The target is a nucleotidyltransferase domain-containing protein from Chloroflexota, and the sequence shown may be only one domain of it: MPSNTPKPSSHSVVIKSIDRARIEQAVEQYVARLRSEHPQIERVIWFGSWVNGLPSPGSDVDLCLIVSATDKPPRERVADFLPVGFPVGIDLFVYTREEFARLQEAHPGWHASIIAGREL
The binder is a nanobody of 120 residues, and this is the sequence it started from: QVQLVESGGGLVQAGGSLRLSCAASGSSDFIQTMGWYRQAPGKQREVVATSYSTGVTNYADSVKGRFTISRDNDKNTVDLQMNNLKPEDTADYYCRARTVDDDGIYGIYWGQGTQVTVSS

Predicted complex (target, then binder):
Amino acid sequence: MPSNTPKPSSHSVVIKSIDRARIEQAVEQYVARLRSEHPQIERVIWFGSWVNGLPSPGSDVDLCLIVSATDKPPRERVADFLPVGFPVGIDLFVYTREEFARLQEAHPGWHASIIAGREL
Amino acid sequence: QVQLVESGGGLVQAGGSLRLSCAASGSSDFIQTMGWYRQAPGKQREVVATSYSTGVTNYADSVKGRFTISRDNDKNTVDLQMNNLKPEDTADYYCRARTVDDDGIYGIYWGQGTQVTVSS
């Protein structure tokens, strides 16, 4: 039998080259700040390639924010939440609770891809 | 529906410069994000640079200090000034736009790509 080796497997070579620990730490810090500054945030869902598989180098972080209420139309919502100095690209998707529920009916594939993510 | 047309690719010697341009047309939806991605032969597509409508920018670590993204919100164009090019920058470069409509529905659009080849 081959000797047991502490070296990473072929799968972890991709993870090491992407610096997954750095990205996860950045996401955790950013979400903590978001929740601190924006109490209307009810749910934060991290989804997409970082969560459900093998991200490419430089893959965007996809975050869905579900808020209790907002006085802003969809196109104006993201500006209040944008990070400072985030290490990779970030795509923010901001919905009210009611809008997210309607998304399941109107765009079930998109909705499913979001709920398959990790709650933060 | 958004149509993206890239231009500016070509062959350049290492240390040289190129400027890529991308123009978006065909939609009244708000273009929230425009950016540049690249795919080298045999590799997965990766983000190079992203520009938000707010003026916030992000860059891959491998291009920081060498590449500059600039966006004109009135013309819906995004340019990538690439300086001090290296053979490792050889790839197909793709423009990406992200839209949001008044109902909070997001769209993601890709251009057809432009080839950049950096010879040693």

Residues are numbered sequentially along each chain, so the nanobody positions do not follow an antibody numbering scheme. No assay was run: the structures come from a model, and so does every statement about binding.

The site on the target is mixed in character. Strand residues Ile90 to Tyr95 run through it, with Phe93 and Tyr95 offering aromatic surface and Asp91 a negative charge. Beside them lie helix residues, among them Pro74, Arg75, Val78 and Ala79, and loops that include Leu54, Ser56, Gly58, Asp60, Leu82 and the stretch from Phe86 to Gly89.

In the starting model, CDR3 covered much of the strand. Binder Arg96 formed salt bridges with target Asp60 and Asp91, Arg98 lay against Asp91 and Phe93, and Tyr106 sat on Phe93. CDR1 placed Phe30 on Arg75 and Gln32 on Val78. CDR2 reached Leu82 and Ala79 through Tyr52, Thr54 and Val56. Framework residues Tyr37, Gln44 and Val47 touched the loops around Asp60, Ser56 and Gly58. This was the first baseline. Each trial changed one residue of the current baseline.

Trial 1 was the mutation Tyr106→Ile. Tyr106, in CDR3, rested its ring on target Phe93. If Tyr106→Ile was applied to the binder, binding was predicted to go down, and the baseline stayed as it was. Ile106 still touched Phe93, so the contact survived in name. The likely loss is the tyrosine's aromatic ring, its hydroxyl, or both, since isoleucine has neither.

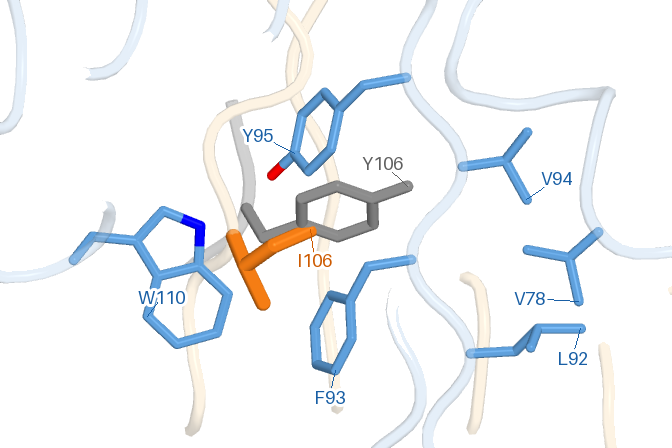
Close-up of Tyr106→Ile, with the old side chain in gray, the new one in orange and target residues Val78, Leu92, Phe93, Val94, Tyr95 and Trp110 in blue. Only one of the repeated predictions is pictured each time, with dashes for its possible hydrogen bonds; the text goes by what most predictions agree on, which may be fewer bonds.

Trial 2 stayed at that position with Tyr106→Leu, again replacing the ring that lay on Phe93. Swapping in Tyr106→Leu was predicted to leave the nanobody a weaker binder of the target, so the baseline did not change. Leu106 kept Phe93 and also reached the target's Trp110. An extra greasy contact apparently did not make up for losing the tyrosine, which fits the result with isoleucine.

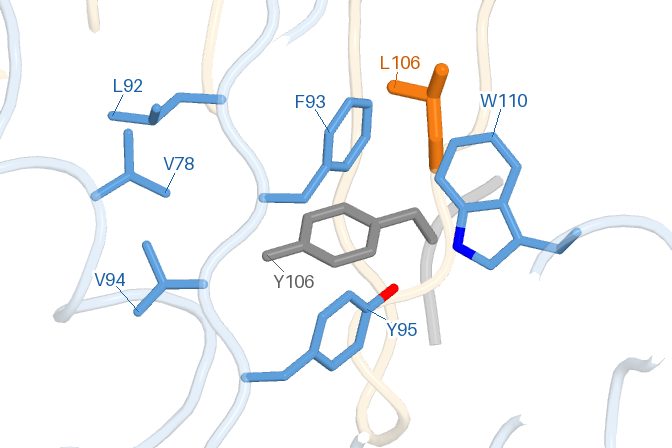
Close-up of Tyr106→Leu, with target residues Val78, Leu92, Phe93, Val94, Tyr95 and Trp110.

Trial 3 moved to CDR1 with Phe30→Trp. Phe30 lay against the side chain of target Arg75. Once Phe30→Trp was introduced, the nanobody was predicted to become neither a tighter nor a weaker binder, and the baseline was kept. The modelled pose shifted, Trp30 only grazed Arg75, and Gln44 let go of Ser56. Tryptophan's greater bulk may have forced the shift, but the contacts do not explain why these losses carried no predicted cost.

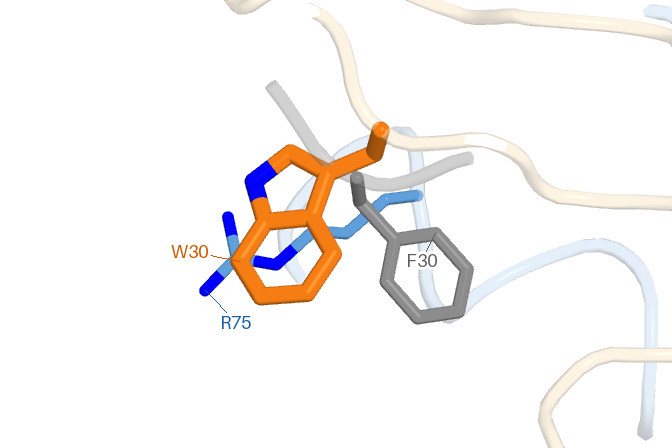
Close-up of Phe30→Trp, with target residue Arg75.

Trial 4 was Asn58→Tyr in CDR2. Asn58 made only marginal contact with target Phe86, Val88 and Gly89. The Asn58→Tyr variant was set against the baseline, and its predicted binding was indistinguishable; the baseline stood. Tyr58 settled against Phe86, Pro87 and Val88, and its side chain hydrogen-bonded the backbone of Pro87. That looks like a richer set of contacts, and nothing in the model shows why it brought no predicted gain.

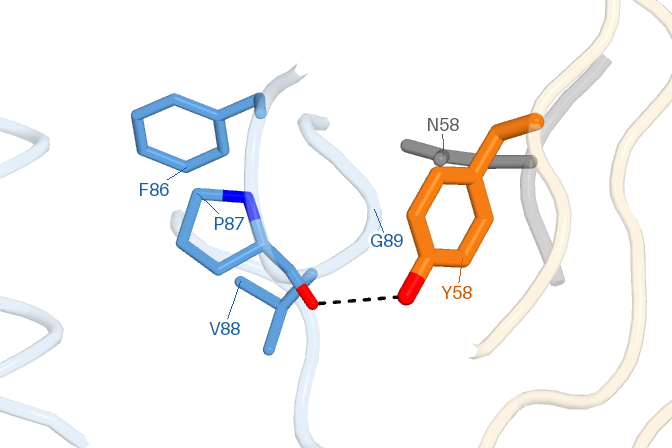
Close-up of Asn58→Tyr, with target residues Phe86, Pro87, Val88 and Gly89.

Trial 5 returned to CDR3 with Gly104→Ala. Gly104 has no side chain, and it met the target through a hydrogen bond from its own backbone to Tyr95. Gly104→Ala on the target: a probable improvement, by prediction, and the mutation was carried into the baseline. The backbone hydrogen bond was no longer seen, but Ala104 now touched Pro74 and Tyr95, and nearby Val100 also came to rest on Pro74. The added methyl group probably helped by giving this nonpolar surface something to contact.

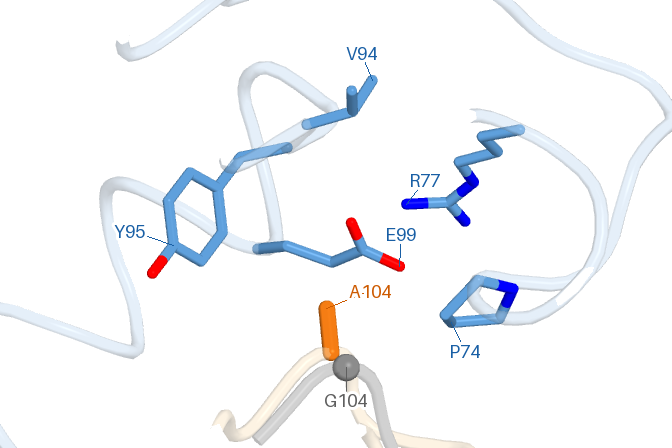
Close-up of Gly104→Ala, with target residues Pro74, Arg77, Val94, Tyr95 and Glu99.

Trial 6 tested Val56→Phe in CDR2, where Val56 sat against target Leu82. Consider Val56→Phe: relative to the baseline, the predicted affinity of this binder for the target was neither raised nor lowered, and valine stayed. Phe56 lost Leu82 and merely brushed Pro83, while Gln32 lost its contact with Val78. The larger ring seems to fit less neatly here, though the contacts leave unexplained why the prediction did not fall.

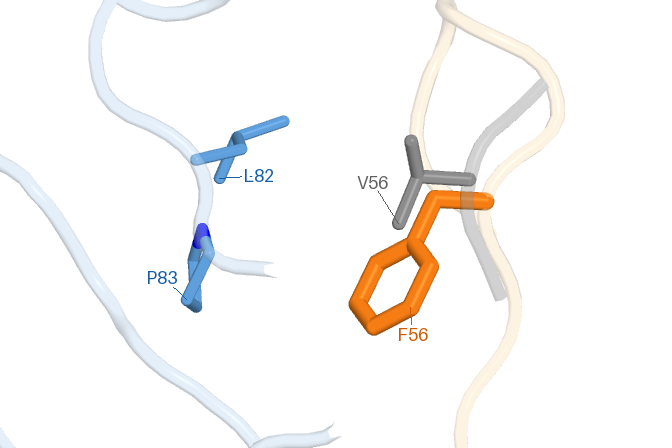
Close-up of Val56→Phe, with target residues Leu82 and Pro83.

Trial 7 was Gly107→Ser in CDR3. Gly107 had no steady contact with the target. If Gly107→Ser was applied, binding was predicted to stay flat, and the baseline was unchanged. Ser107 made no steady contact either. Elsewhere, the Asn58 side chain hydrogen-bonded the backbone of Phe86, and Ala104's backbone regained its bond to Tyr95. A small polar side chain that does not meet the target would be expected to matter little.

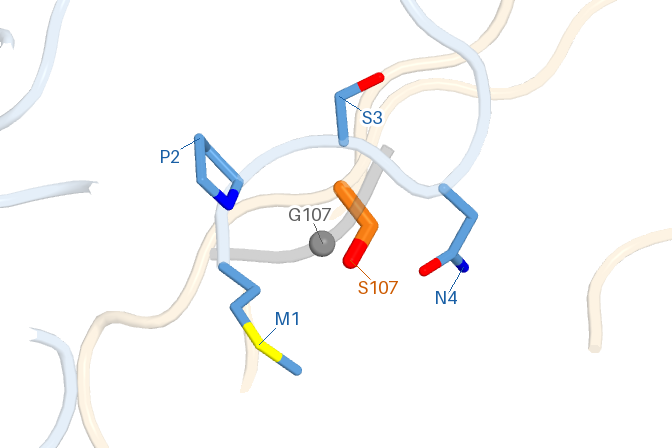
Close-up of Gly107→Ser, with target residues Met1, Pro2, Ser3 and Asn4.

Trial 8 was Asp102→Glu, also in CDR3. In the current baseline Asp102 formed a salt bridge with target Arg75. Swapping in Asp102→Glu was predicted to leave the nanobody an equally good binder of the target, and aspartate was retained. Glu102 carries the same charge on a longer side chain, yet the salt bridge disappeared and only a faint contact with Pro74 remained. The salt bridge may therefore have contributed little to the predicted binding.

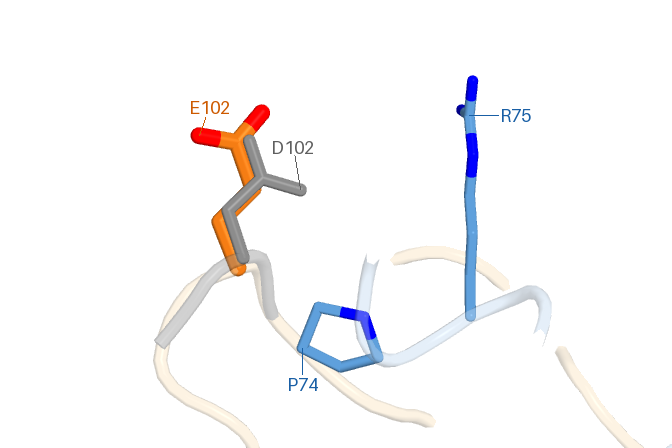
Close-up of Asp102→Glu, with target residues Pro74 and Arg75.

Trial 9 was Thr54→Ser in CDR2. Thr54 touched target Ala79 and Leu82. Once Thr54→Ser was introduced, the nanobody was predicted to become neither a tighter nor a weaker binder, so threonine stayed in the baseline. Ser54 kept only slight contact with the same two residues. Serine lacks threonine's methyl group, which probably accounts for the thinner contact; that methyl appears to add little to the predicted binding.

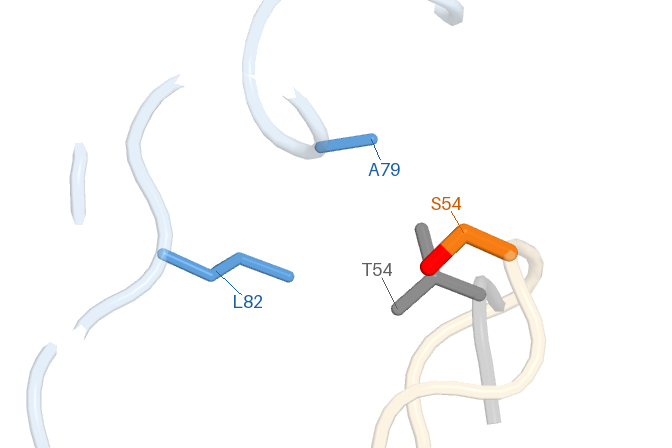
Close-up of Thr54→Ser, with target residues Ala79 and Leu82.

Trial 10 was Tyr59→Leu, at the end of CDR2. Tyr59 had no steady contact with the target. The Tyr59→Leu variant was set against the baseline, and its predicted binding to the target was indistinguishable; the baseline remained. Leu59 did not touch the target either. With no contact before or after, a flat prediction is unsurprising.

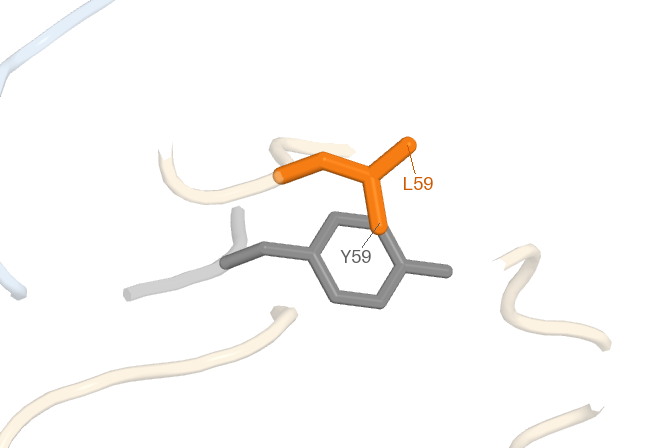
Close-up of Tyr59→Leu, where no target residue is close enough to be drawn.

Trial 11 came back to position 58 with Asn58→Phe, now on the baseline carrying Ala104. Asn58 was still only skimming target Phe86, Val88 and Gly89. Asn58→Phe on the target: a probable improvement, by prediction, and Phe58 joined the baseline. The ring lay against Pro87, Val88 and Gly89. Framework contacts appeared too: the Gln44 side chain hydrogen-bonded the backbone of Leu54, Glu46 touched Gly58, and the backbones of Val47 and Gly58 bonded to each other. A nonpolar ring probably suits Pro87 and Val88 better than a polar amide does.

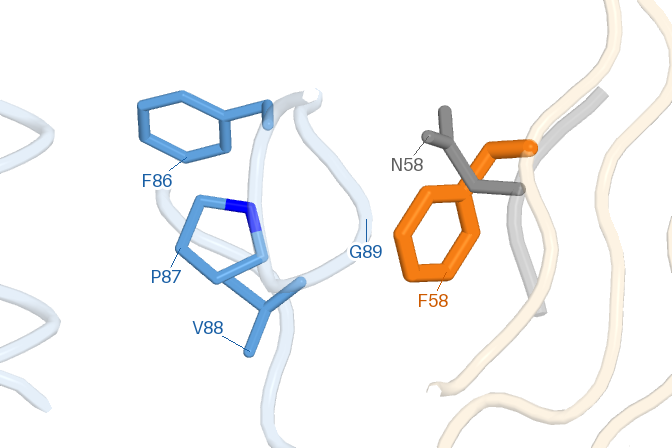
Close-up of Asn58→Phe, with target residues Phe86, Pro87, Val88 and Gly89.

Trial 12 was Arg98→Leu in CDR3. Arg98 formed a salt bridge with target Asp91, lay against it, and hydrogen-bonded the backbone of Leu92 through its side chain. Consider Arg98→Leu: relative to the baseline, the predicted affinity of this binder for the target was raised, and Leu98 was carried forward. Leu98 contacted Asp91 and Phe93. Gln32 picked up a side-chain hydrogen bond to the backbone of Leu92, and Thr54 touched Leu82, while Val100 lost Arg75. A likely reason is that a nonpolar side chain suits Phe93 better than a charged one.

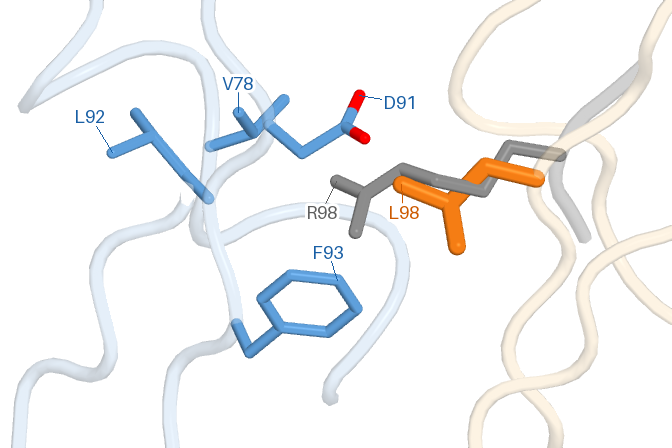
Close-up of Arg98→Leu, with target residues Val78, Asp91, Leu92 and Phe93.

Trial 13 was Phe58→Trp. Phe58 rested on target Pro87, Val88 and Gly89. If Phe58→Trp was applied, binding was predicted to stay flat, and phenylalanine was kept. Trp58 held all three contacts and added side-chain hydrogen bonds to the backbones of Phe86 and Val88. The larger aromatic seems to be tolerated, but its extra bonds brought no predicted benefit.

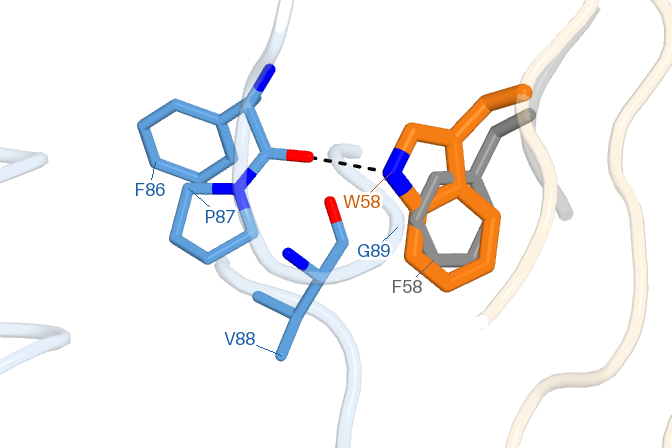
Close-up of Phe58→Trp, with target residues Phe86, Pro87, Val88 and Gly89.

Trial 14 was Phe58→Tyr, replacing the same ring on Pro87, Val88 and Gly89. Swapping in Phe58→Tyr was predicted to leave the nanobody an equally good binder of the target, and the baseline stood. Tyr58 kept Val88 and Gly89 but not Pro87. The two side chains differ only by a hydroxyl, so a similar prediction is reasonable.

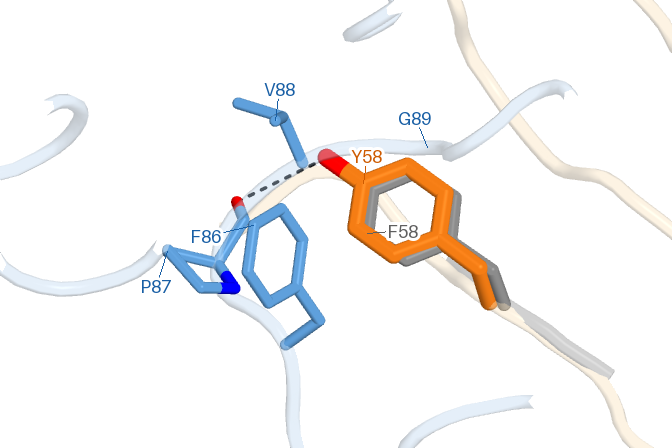
Close-up of Phe58→Tyr, with target residues Phe86, Pro87, Val88 and Gly89.

Trial 15 was Phe30→Tyr in CDR1, where Phe30 lay on target Arg75. Once Phe30→Tyr was introduced, the nanobody was predicted to become neither a tighter nor a weaker binder, and Phe30 stayed. Tyr30 made the same contact with Arg75. The aromatic ring was preserved, and the added hydroxyl found no partner on the target.

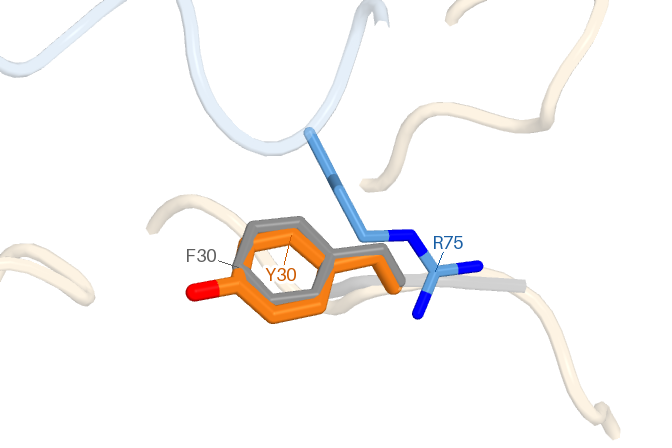
Close-up of Phe30→Tyr, with target residue Arg75.

Trial 16 was Leu98→Val in CDR3. Leu98 sat against target Asp91 and Phe93. The Leu98→Val variant was set against the baseline, and its predicted binding was indistinguishable, so leucine was kept. The shorter Val98 only grazed both residues, but binder Ile108 moved onto Phe93 and Trp110. That new nonpolar contact may have offset what valine gave up.

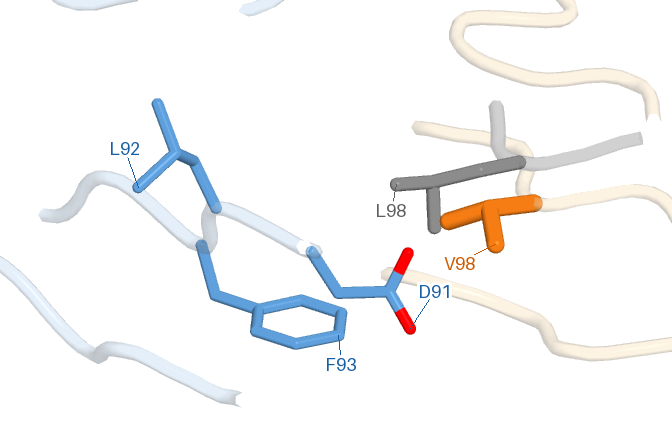
Close-up of Leu98→Val, with target residues Asp91, Leu92 and Phe93.

Trial 17 was Thr54→Leu in CDR2, where Thr54 touched target Ala79 and Leu82. Thr54→Leu on the target: a probable wash, by prediction, and threonine was retained. Leu54 contacted the same two residues, and Tyr52 also reached Pro83. The extra nonpolar bulk seems to have found little new surface of its own.

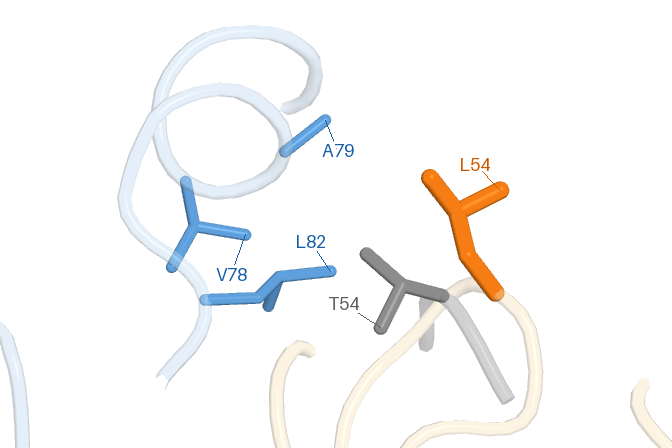
Close-up of Thr54→Leu, with target residues Val78, Ala79 and Leu82.

The best design was therefore the starting nanobody with Gly104→Ala, Asn58→Phe and Arg98→Leu, and it was predicted to bind far better than the start: QVQLVESGGGLVQAGGSLRLSCAASGSSDFIQTMGWYRQAPGKQREVVATSYSTGVTFYADSVKGRFTISRDNDKNTVDLQMNNLKPEDTADYYCRALTVDDDAIYGIYWGQGTQVTVSS

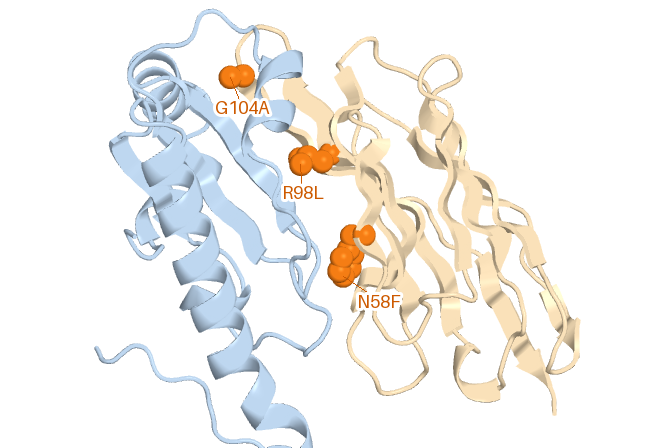
The whole final complex, with the target in pale blue, the binder in pale orange and the side chains that differ from the start as orange spheres.

What, then, does this target want from a binder? The predictions favor a CDR3 that meets the strand with mostly nonpolar and aromatic side chains. Tyrosine at 106 is the clearest requirement: isoleucine and leucine were both predicted to be worse, even though each still touched Phe93. In the final model Tyr106 also contacts Tyr95 and hydrogen-bonds the backbone of Val94. Position 98 favors a nonpolar side chain facing Phe93, with leucine predicted to beat arginine and valine to match leucine. Position 104 favors alanine over glycine, beside Pro74 and Tyr95; nothing larger was tried there.

In CDR2, position 58 favors an aromatic residue against Val88 and Gly89. Phenylalanine was predicted to improve on asparagine, and tryptophan and tyrosine to equal phenylalanine. Some doubt remains, because tyrosine gave no predicted gain over asparagine on the earlier baseline.

Other positions looked tolerant. Position 30 accepted any of the three aromatics on Arg75, and position 54 accepted serine, threonine or leucine. Phenylalanine at 56, glutamate at 102, serine at 107 and leucine at 59 were also predicted to change nothing. Arg96, which keeps a salt bridge to Asp91 in the final model, was never mutated, so its importance is untested.

What the predictions advise against is giving up the tyrosine at 106 for an aliphatic residue, or spending a charged side chain at 98 where a nonpolar one can meet Phe93. They also caution against counting contacts: several mutations added hydrogen bonds or lost a salt bridge with no predicted change in binding.